# Fitting an antibody to an acidic patch on CysO-cysteine peptidase

How do you grip a surface that mixes greasy side chains with carboxylates that would rather stay in water? This site on CysO-cysteine peptidase from Mycobacterium tuberculosis poses that problem, with leucine, tryptophan and charged residues sharing a helix beside acidic loops. Every structure and binding outcome here is computed rather than measured.

Target: MLLRKGTVYVLVIRADLVNAMVAHARRDHPDEACGVLAGPEGSDRPERHIPMTNAERSPTFYRLDSGEQLKVWRAMEDADEVPVVIYHSHTATEAYPSRTDVKLATEPDAHYVLVSTRDPHRHELRSYRIVDGAVTEEPVNVVEQY

Starting antibody Fv: VH: QVQLQESGPGLVKPSETLSLTCTVSGFSISGHIWHWVRQAPGKGLEWLGVILGSGNSLYNTPFTSRLTISVDTSKNQFSLKLSSVTAADTAVYYCARFTPREKQHWGQGTLVTVSS VL: EIVLTQSPDFQSVTPKEKVTITCRASQSVGNDLHWYQQKPDQSPKLLIKHASTLASGIPSRFSGSGSGTDFTLTINSLEAEDAATYYCQQRFQLLWTFGQGTKLEIK

The two are predicted to dock like this:
């Protein structure tokens, strides 16, 4: 992970939101799960879990349904929210964004969280910033309250 | 301060493609929804379509075959292309951000005339 | 597509009078109906959000009411500066629509 002077990448996230993403990923296994954690505009604090449908219904690829994505983004806008976290799961590989995931990452201000469900007894969860195709892993700081 | 500004040619020949770019300053376009609206001289407002940072877009029904909206988050811009234009496409074109809970942001509008 | 039909298309009114403009939706839009004012050569300006909530900086002489399919914009004591075209807009569906507009002239 490359840190620039004066900039620190970190995801600070409540434990209940981590648990919600992991539960969604486990429920949808062996298909990839996807969704968003919304938070107030101007905040870097996710507040609300929005599970979404993987339009591919696939263990190796995910795609947001176009209509659902528009509805979700519209609902966030009406609530003065932004997508703070965009997440999906990997069911057979590590929690690292694939080349396709990087190409589809169009929200440089969002935290991209991956959950790997490849181990049925443990899950790995990692967070990344994806800016102009460059992937930077960041620490995940799990808290009980903000 | 947040500003939206349309740019592009003010005159387009019939059958050609109308192309406009909206530059957003003072605000990131990521995570938000961006719109194009037009208004023919002396007529009402017509919503053209919307785009997200993902490239996901939705166009008003009459325009689905001729309209392309695109986004470039690295330049903080989104763009409109309308193909096969006629005199009926002469209008003031606005880019806008619509938030009913906050102050809305409209560009100043740019007149595009379709004429030989 | 949700069609919004405004009434009247045009109205000439005297200052200080009460003005009522209606907007009818072809199907329910809940309260997701918004009103705009547009003066000549200017961008539209939000007046009323969610059927009845005044936007920031809008004078209290403006009010909105209604839900579902029938909505009303009211100007309780018209000022000369209120000469403009007024539009309703629905945001209920992904496909947004505007009403055709109501032009108010003073005098």
């Amino acid at each position: 992970m490359l840190l620039r002077k004066g900039t620190v990448y970190v995801l600070v996230i409540r434990a209940d939101l981590v648990n919600a993403m992991v539960a969604h990923a486990r429920r949808d296994h062996p298909d990839e799960a996807c969704g968003v954690l919304a938070g107030p505009e101007g905040s870097d604090r996710p507040e609300r879990h929005i599970p979404m449908t993987n339009a591919e219904r696939s263990p190796t690829f995910y795609r947001l349904d176009s209509g659902e994505q528009l509805k979700v983004w519209r609902a966030m806008e009406d609530a003065d929210e932004v997508p703070v976290v965009i997440y999906h799961s990997h069911t057979a590989t590590e929690a690292y964004p694939s080349r396709t995931d990087v190409k589809l990452a169009t929200e440089p201000d969002a935290h991209y969280v991956l959950v790997s469900t490849r181990d049925p007894h443990r899950h790995e969860l990692r967070s990344y910033r994806i800016v102009d195709g460059a992937v930077t892993e960041e620490p995940v700081n799990v808290v009980e309250q903000y | 301060q947040v500003q939206l500004q349309e740019s592009g040619p003010g005159l387009v020949k019939p059958s050609e493609t109308l192309s406009l770019t909206c530059t957003v300053s003072g605000f990131s376009i990521s995570g938000h929804i961006w719109h194009w609206v037009r208004q023919a001289p002396g007529k009402g407002l017509e919503w053209l379509g919307v785009i997200l940072g993902s490239g996901n877009s939705l166009y008003n029904t009459p325009f689905t075959s001729r309209l392309t909206i695109s986004v470039d988050t690295s330049k903080n811009q989104f763009s409109l292309k309308l193909s096969s234009v006629t005199a009926a496409d002469t209008a003031v074109y606005y880019c806008a951000r619509f938030t009913p809970r906050e102050k809305q942001h409209w560009g100043q509008g740019t007149l595009v005339t379709v004429s030989s | 597509e949700i069609v919004l039909t405004q009434s009247p298309d045009f109205q000439s009114v005297t200052p200080k009078e009460k003005v009522t403009i209606t907007c009818r939706a072809s199907q329910s839009v809940g309260n997701d109906l918004h009103w705009y004012q547009q003066k000549p050569d200017q961008s539209p300006k939000l007046l009323i959000k969610h059927a009845s909530t005044l936007a920031s900086g809008i004078p209290s002489r403006f009010s909105g009411s209604g839900s579902g399919t029938d909505f009303t914009l009211t100007i309780n004591s018209l000022e000369a500066e209120d000469a403009a075209t007024y539009y309703c807009q629905q945001r209920f569906q992904l496909l947004w629509t505007f009403g055709q507009g109501t032009k108010l002239e003073i005098k």

Numbering is sequential along each chain. Antibody residues are marked VH or VL, and unmarked residues belong to the target. Each step modifies the current lead, initially the starting antibody.

## Step 1: VH G53Y/R97K/R101K and VL R91D

VH G53 grazes T106 and E107. VH R97, VH R101 and VL R91 form salt bridges with E41, D80 and D78, respectively. Where does this variant stand against the current lead?

Prediction: Far behind.

No reliable pose emerges. Placing aspartate opposite D78 is one plausible cause.

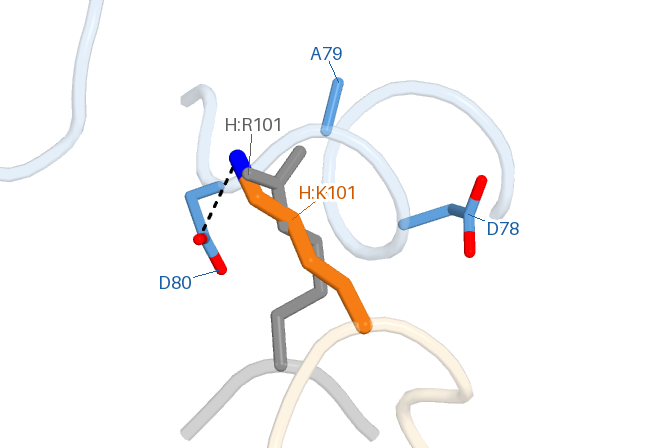
VH R101K near D78, A79 and D80, with the old side chain gray, the new orange and target residues blue. The close-ups each come from a single predicted structure, whose polar contacts are dashed; only those that persist from model to model count as bonds in the text.

## Step 2: VH G31H/T99R/E102N and VL D32W

The VH G31 backbone hydrogen-bonds to E107, and VH T99 brushes E77. The others lack steady contacts. How does this variant bind compared with the lead?

Prediction: Much more weakly.

The pose is too uncertain for contacts to explain why.

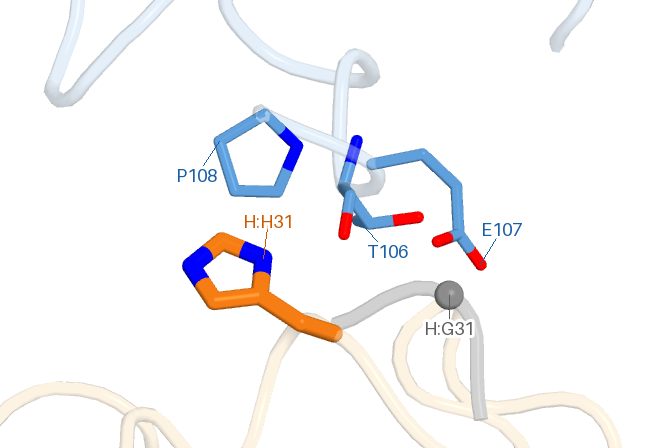
VH G31H near T106, E107 and P108, with the old binder overlaid on the new pose.

## Step 3: VH H32K/I33L/S57T and VL F92Y

VH H32 rests against E41, and VH I33 against W73, R74 and E77. The others make no lasting contact. True or false: this variant would outperform the lead?

Prediction: False, they would roughly tie, so the lead stays.

VH L33 trades W73 packing for a backbone hydrogen bond to E77, while VH R97 loses its E41 bridge. Gains and losses may cancel.

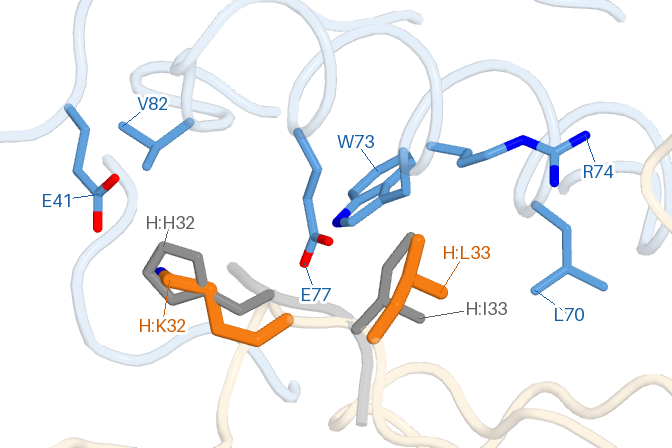
VH I33L/H32K near E41, W73, R74 and E77.

## Step 4: VH F27H/G31W/R101V/E102K

The first three positions contact E41, E107 and D80, respectively. Where does this combination place relative to the lead?

Prediction: Behind it.

VH W31 reaches V82 and D109, and VH K102 bridges E41 and D80. Losing the E107 bond and both VH arginine bridges may outweigh those gains.

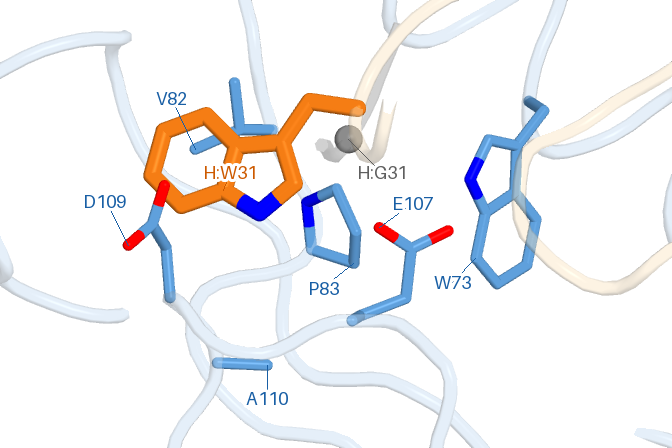
VH G31W near V82, E107 and D109.

## Step 5: VH S54G/P100F

VH S54 hydrogen-bonds to Q69, and VH P100 skims D78. How does binding compare with the lead's?

Prediction: About the same, leaving the lead unchanged.

VH G54 bonds to T106 through its backbone, perhaps offsetting the lost bond. VH F100 still hardly reaches D78.

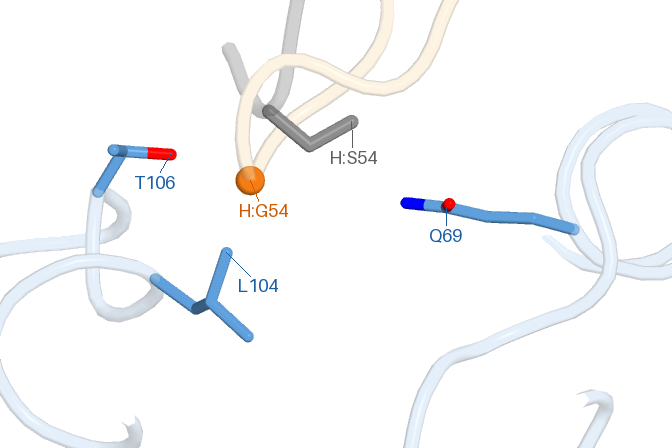
VH S54G near Q69, L104 and T106.

## Step 6: VH G31F/L52Y/R101K/E102Y

VH L52 lies against Q69, L70 and W73, while VH G31 bonds to E107 and VH R101 to D80. True or false: these swaps would beat the lead?

Prediction: False, they would underperform.

VH F31 packs broadly and VH K101 keeps the bridge, but VH Y52 leaves W73. Two nearby hydrogen bonds to the helix also disappear, suggesting that the rings disturb the fit.

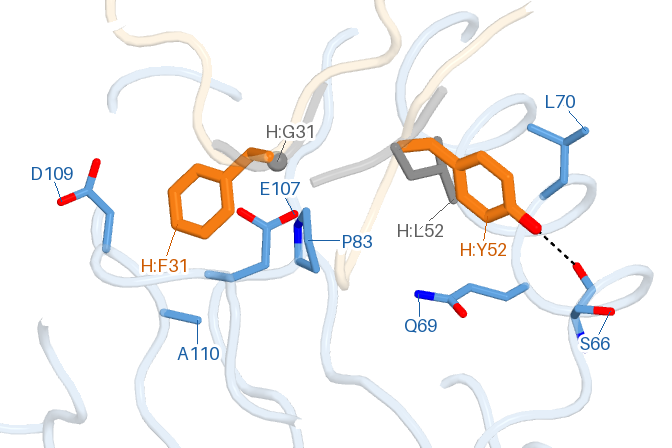
VH G31F/L52Y near S66, Q69, L70, E107 and D109.

## Step 7: VH I33L/N56P/T99P/P100L

VH I33 covers W73, R74 and E77, and VH N56 hydrogen-bonds to S66 and Q69. In CDR-H3, VH T99 grazes E77 and VH P100 grazes D78. Where does this variant stand?

Prediction: Ahead, becoming the current lead.

VH P56 settles against S66, Q69 and L70, VH L100 meets D78, and VH L33 keeps the same partners. Nonpolar packing may suit this helix better than hydrogen bonds that compete with water, though no swap is isolated.

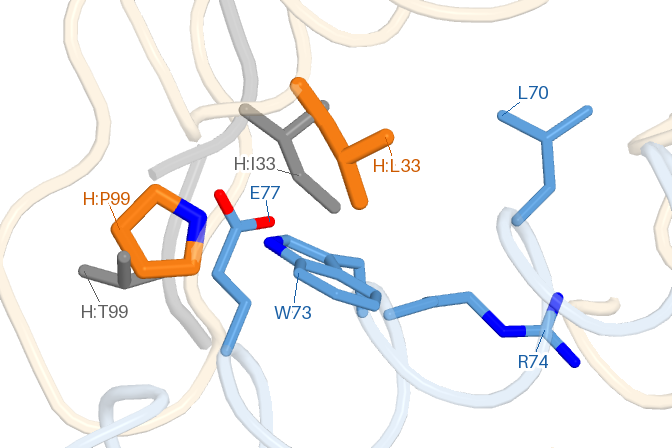
VH I33L/T99P near L70, W73, R74 and E77.

## Step 8: VH R97K/L100H/E102R and VL L94M

VH R97 now bridges E77, VH L100 touches D78, and VH E102 faces the like charges of E41 and D80. VL L94 covers G67, L70 and K71. How does this variant bind by comparison?

Prediction: More weakly than the lead.

VH R102 bridges both acids, but VL M94 shifts from G67 to R74 and VH L33 loses W73. Altered packing may outweigh the charge pairing.

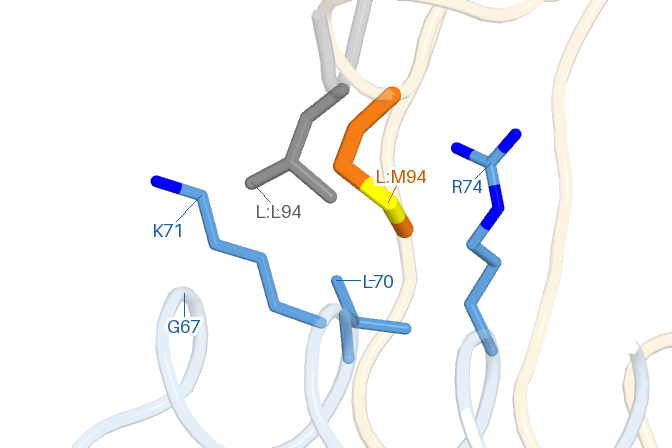
VL L94M near G67, L70, K71 and R74.

## Step 9: VH G31I/P56W

The VH G31 backbone now bonds to W73, while VH P56 sits on S66, Q69 and L70. True or false: this pair would outperform the lead?

Prediction: False, it would fall far short.

No dependable pose results. Either larger side chain could crowd the interface.

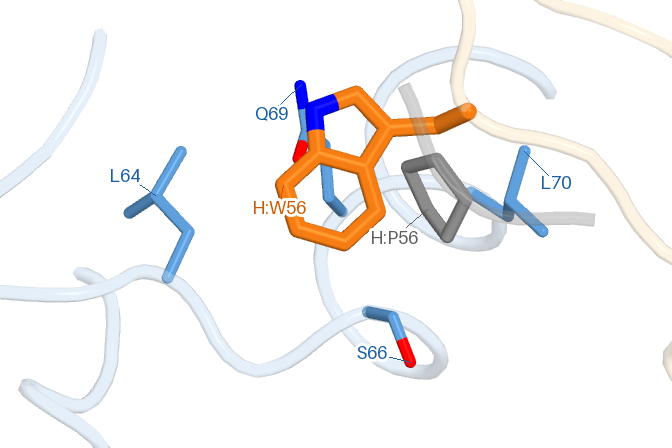
VH P56W near L64, S66, Q69 and L70.

## Step 10: VH F98L/E102K

VH F98 lightly touches E77 and D78, and VH E102 still faces E41 and D80. Where does this pair stand against the lead?

Prediction: Slightly ahead, and both swaps carry forward.

VH K102 forms salt bridges with E41 and D80, while VH L98 only grazes E77. Turning repulsion into attraction probably helps, with contacts lost elsewhere perhaps limiting the gain.

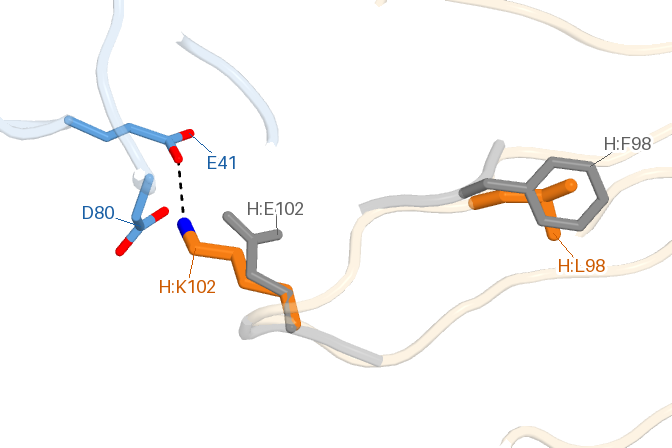
VH E102K/F98L with E41 and D80.

## Step 11: VH S57T and VL Q93S

VH S57 brushes L70, and the VL Q93 backbone hydrogen-bonds to R74. How does this variant bind relative to the lead?

Prediction: Slightly more weakly.

VL S93 loses that bond and neighboring VL L94 loses L70, suggesting a looser CDR-L3 fit.

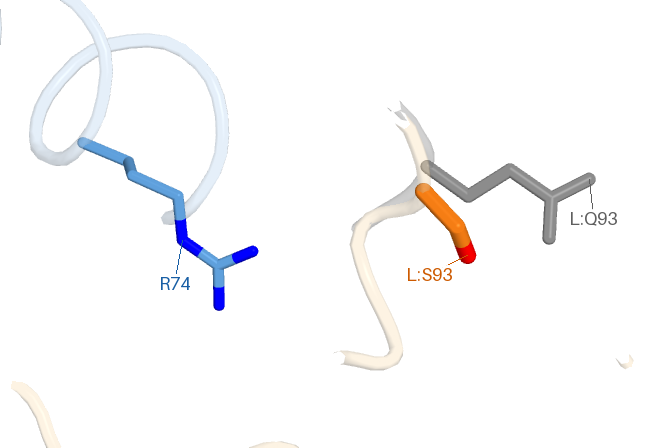
VL Q93S near R74.

## Step 12: VH G31K/R101I

VH G31 now skims W73 and E107. VH R101 lies along D78, A79 and D80, bonding to the D78 backbone. True or false: these swaps would beat the lead?

Prediction: False, they would underperform.

VH K31 gains a D109 salt bridge. VH I101 preserves the packing but lacks arginine's charge and side-chain hydrogen bond, which may matter more.

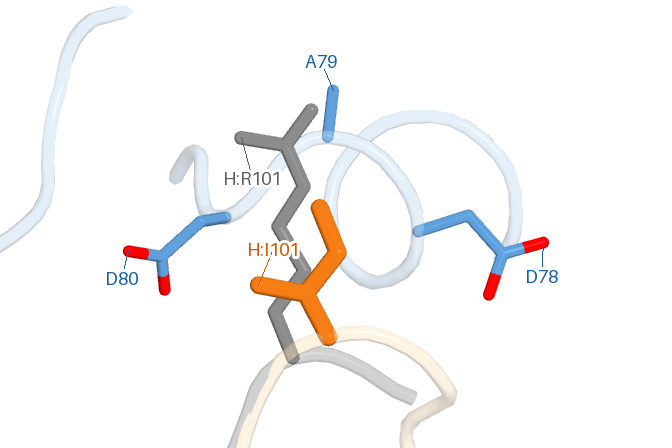
VH R101I near D78, A79 and D80.

## Step 13: VH P56I and VL R91K

VH P56 contacts S66, Q69 and L70, and VL R91 bridges D78. Where does this variant place?

Prediction: About level with the lead, which stays.

VH I56 retains S66 and L70, and VL K91 retains the bridge. Both seem to preserve the chemistry that counts.

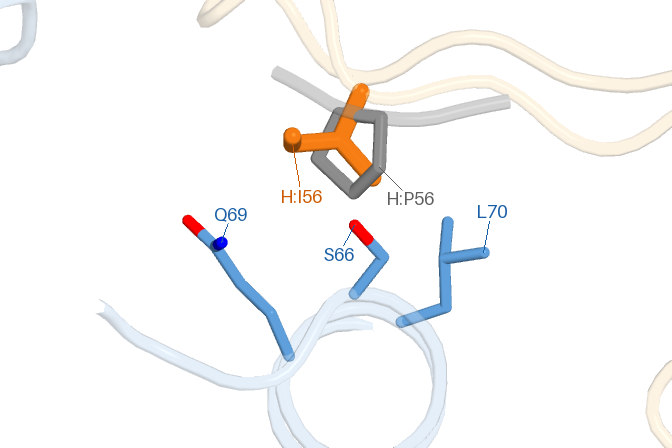
VH P56I near S66, Q69 and L70.

## Step 14: VH L33N/L100H/R101K/K102H

VH L33 rests on R74 and E77. The CDR-H3 trio faces D78 through D80, with VH K102 also bridging E41. How does binding compare with the lead's?

Prediction: It is far weaker.

New hydrogen bonds form to E77, D78 and D80, but the pose shifts and VH H102 makes neither salt bridge. Those bonds apparently cannot replace the lost charge and nonpolar packing.

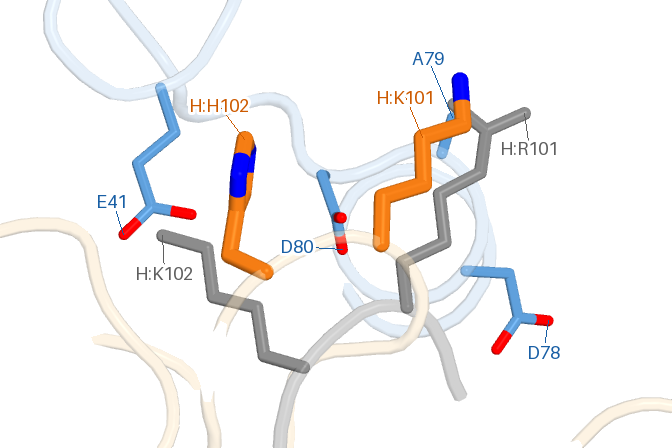
VH R101K/K102H near E41, D78, A79 and D80.

## Step 15: VH L98H and VL L94F

VH L98 grazes E77. VL L94 covers G67, L70 and K71, and its backbone bonds to R74. True or false: this variant would outperform the lead?

Prediction: False, it would do worse.

VH H98 bonds to D78, but VL F94 loses the backbone bond and VH K102 its D80 bridge. The rings may displace useful polar contacts.

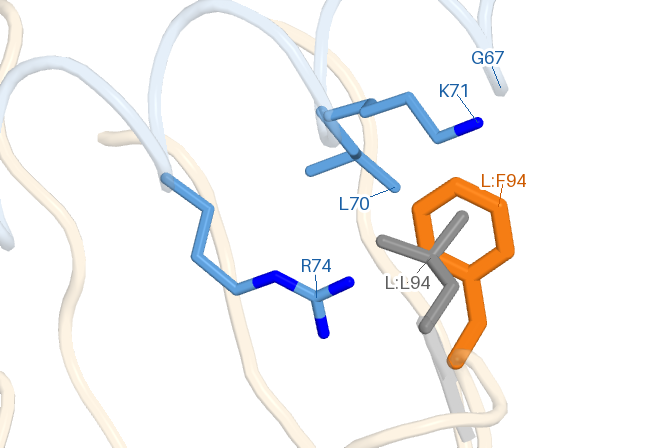
VL L94F near G67, L70, K71 and R74.

## Step 16: VH P56V/S57T/P99Y and VL W96L

VH P56 and VH S57 sit by L70, VH P99 meets E77, and VL W96 leans on R74. Where does this set stand?

Prediction: Roughly level, so the lead is kept.

VH V56 holds S66 and L70, and VH Y99 hydrogen-bonds to D80, possibly compensating as VL L96 nearly loses R74.

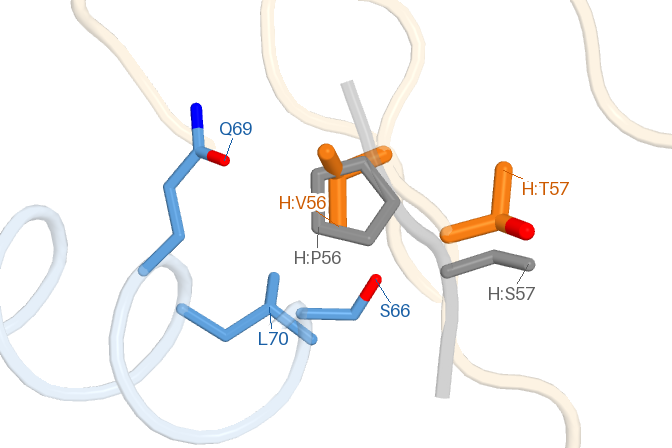
VH P56V/S57T near S66, Q69 and L70.

## Step 17: VH L52Y/S54Y/P56V/K102Y

VH L52 and VH P56 line the helix, VH S54 hydrogen-bonds to T106, and VH K102 bridges E41 and D80. How does this variant bind by comparison?

Prediction: Far more weakly than the lead.

VH Y52 bonds to W73 and E107, but the other tyrosines only pack. Losing the T106 bond and both bridges probably contributes.

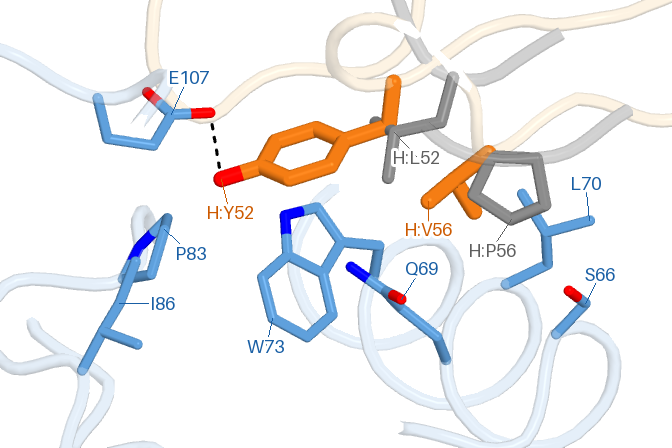
VH L52Y/P56V near Q69, L70, W73 and E107.

## Step 18: VH L52Y/P56I

VH L52 touches Q69 and W73, and VH P56 touches S66, Q69 and L70. True or false: this pair would beat the lead?

Prediction: False, it would underperform.

VH I56 keeps proline's partners, while VH Y52 leaves Q69 and bonds to W73 and E107. Tyrosine is the likelier culprit, since VH P56I was part of a tie earlier.

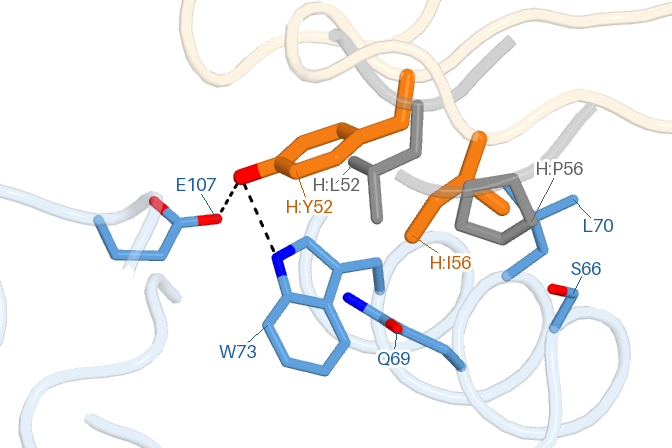
VH L52Y/P56I near S66, Q69, L70, W73 and E107.

## Step 19: VH H32K/L58A

VH H32 now has no steady contact, and VH L58 just reaches L70. Where does this variant stand against the lead?

Prediction: Slightly ahead, making it the current lead.

Neither new residue adds a contact. VH L33 regains W73, so the benefit may be indirect.

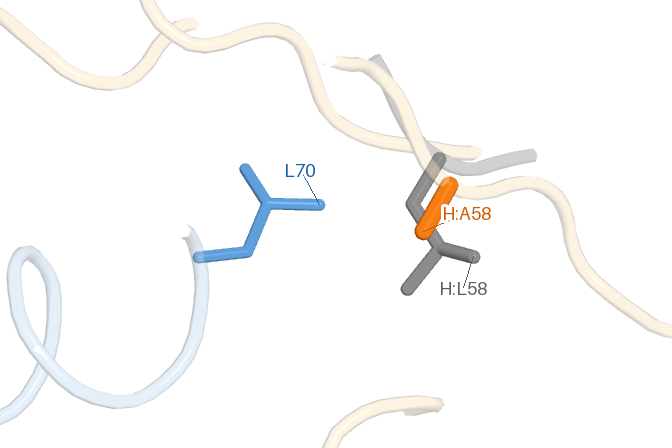
VH L58A near L70.

## The resulting design: VH H32K/I33L/N56P/L58A/F98L/T99P/P100L/E102K

The best design combines steps 7, 10 and 19, leaving VL unchanged. Its interface is confidently modelled, and its predicted binding is far better than the starting antibody's.

Final sequence: VH: QVQLQESGPGLVKPSETLSLTCTVSGFSISGKLWHWVRQAPGKGLEWLGVILGSGPSAYNTPFTSRLTISVDTSKNQFSLKLSSVTAADTAVYYCARLPLRKKQHWGQGTLVTVSS VL: EIVLTQSPDFQSVTPKEKVTITCRASQSVGNDLHWYQQKPDQSPKLLIKHASTLASGIPSRFSGSGSGTDFTLTINSLEAEDAATYYCQQRFQLLWTFGQGTKLEIK

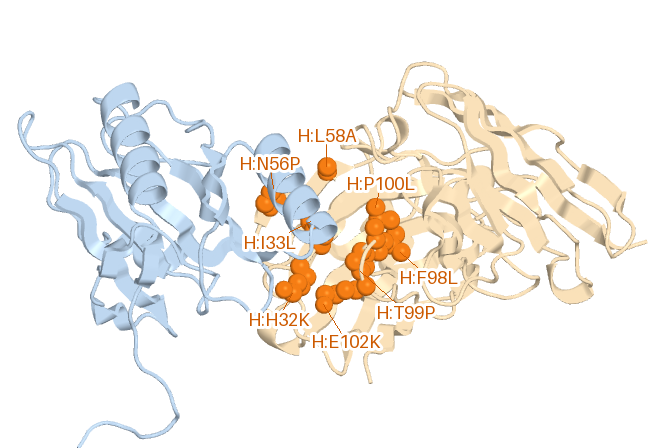
The final complex, with the target pale blue, the binder pale orange and side chains that differ from the start as orange spheres.

## What this target wants

Because swaps always come in groups, individual preferences are inferences. Along the helix, the predictions favor modest nonpolar side chains: VH L33 and VH L52 against W73, VL L94 against L70 and K71, and proline at VH 56, where isoleucine and valine also appear tolerated.

Around the acids, they favor positive charge: VH R101 along D78 through D80, VH K102 opposite E41, and arginine or lysine at VL 91 opposite D78. A small residue at VH 54 bonds to T106, and the CDR-L3 backbone holds R74.

The predictions argue against enlarging VH G31, placing tyrosine at VH 52 or tryptophan at VH 56, replacing VH R101 or VL L94, and putting an acid at VL 91. Extra contacts often accompany weaker predicted binding here, so the models favor preserving helix packing and charge pairing together.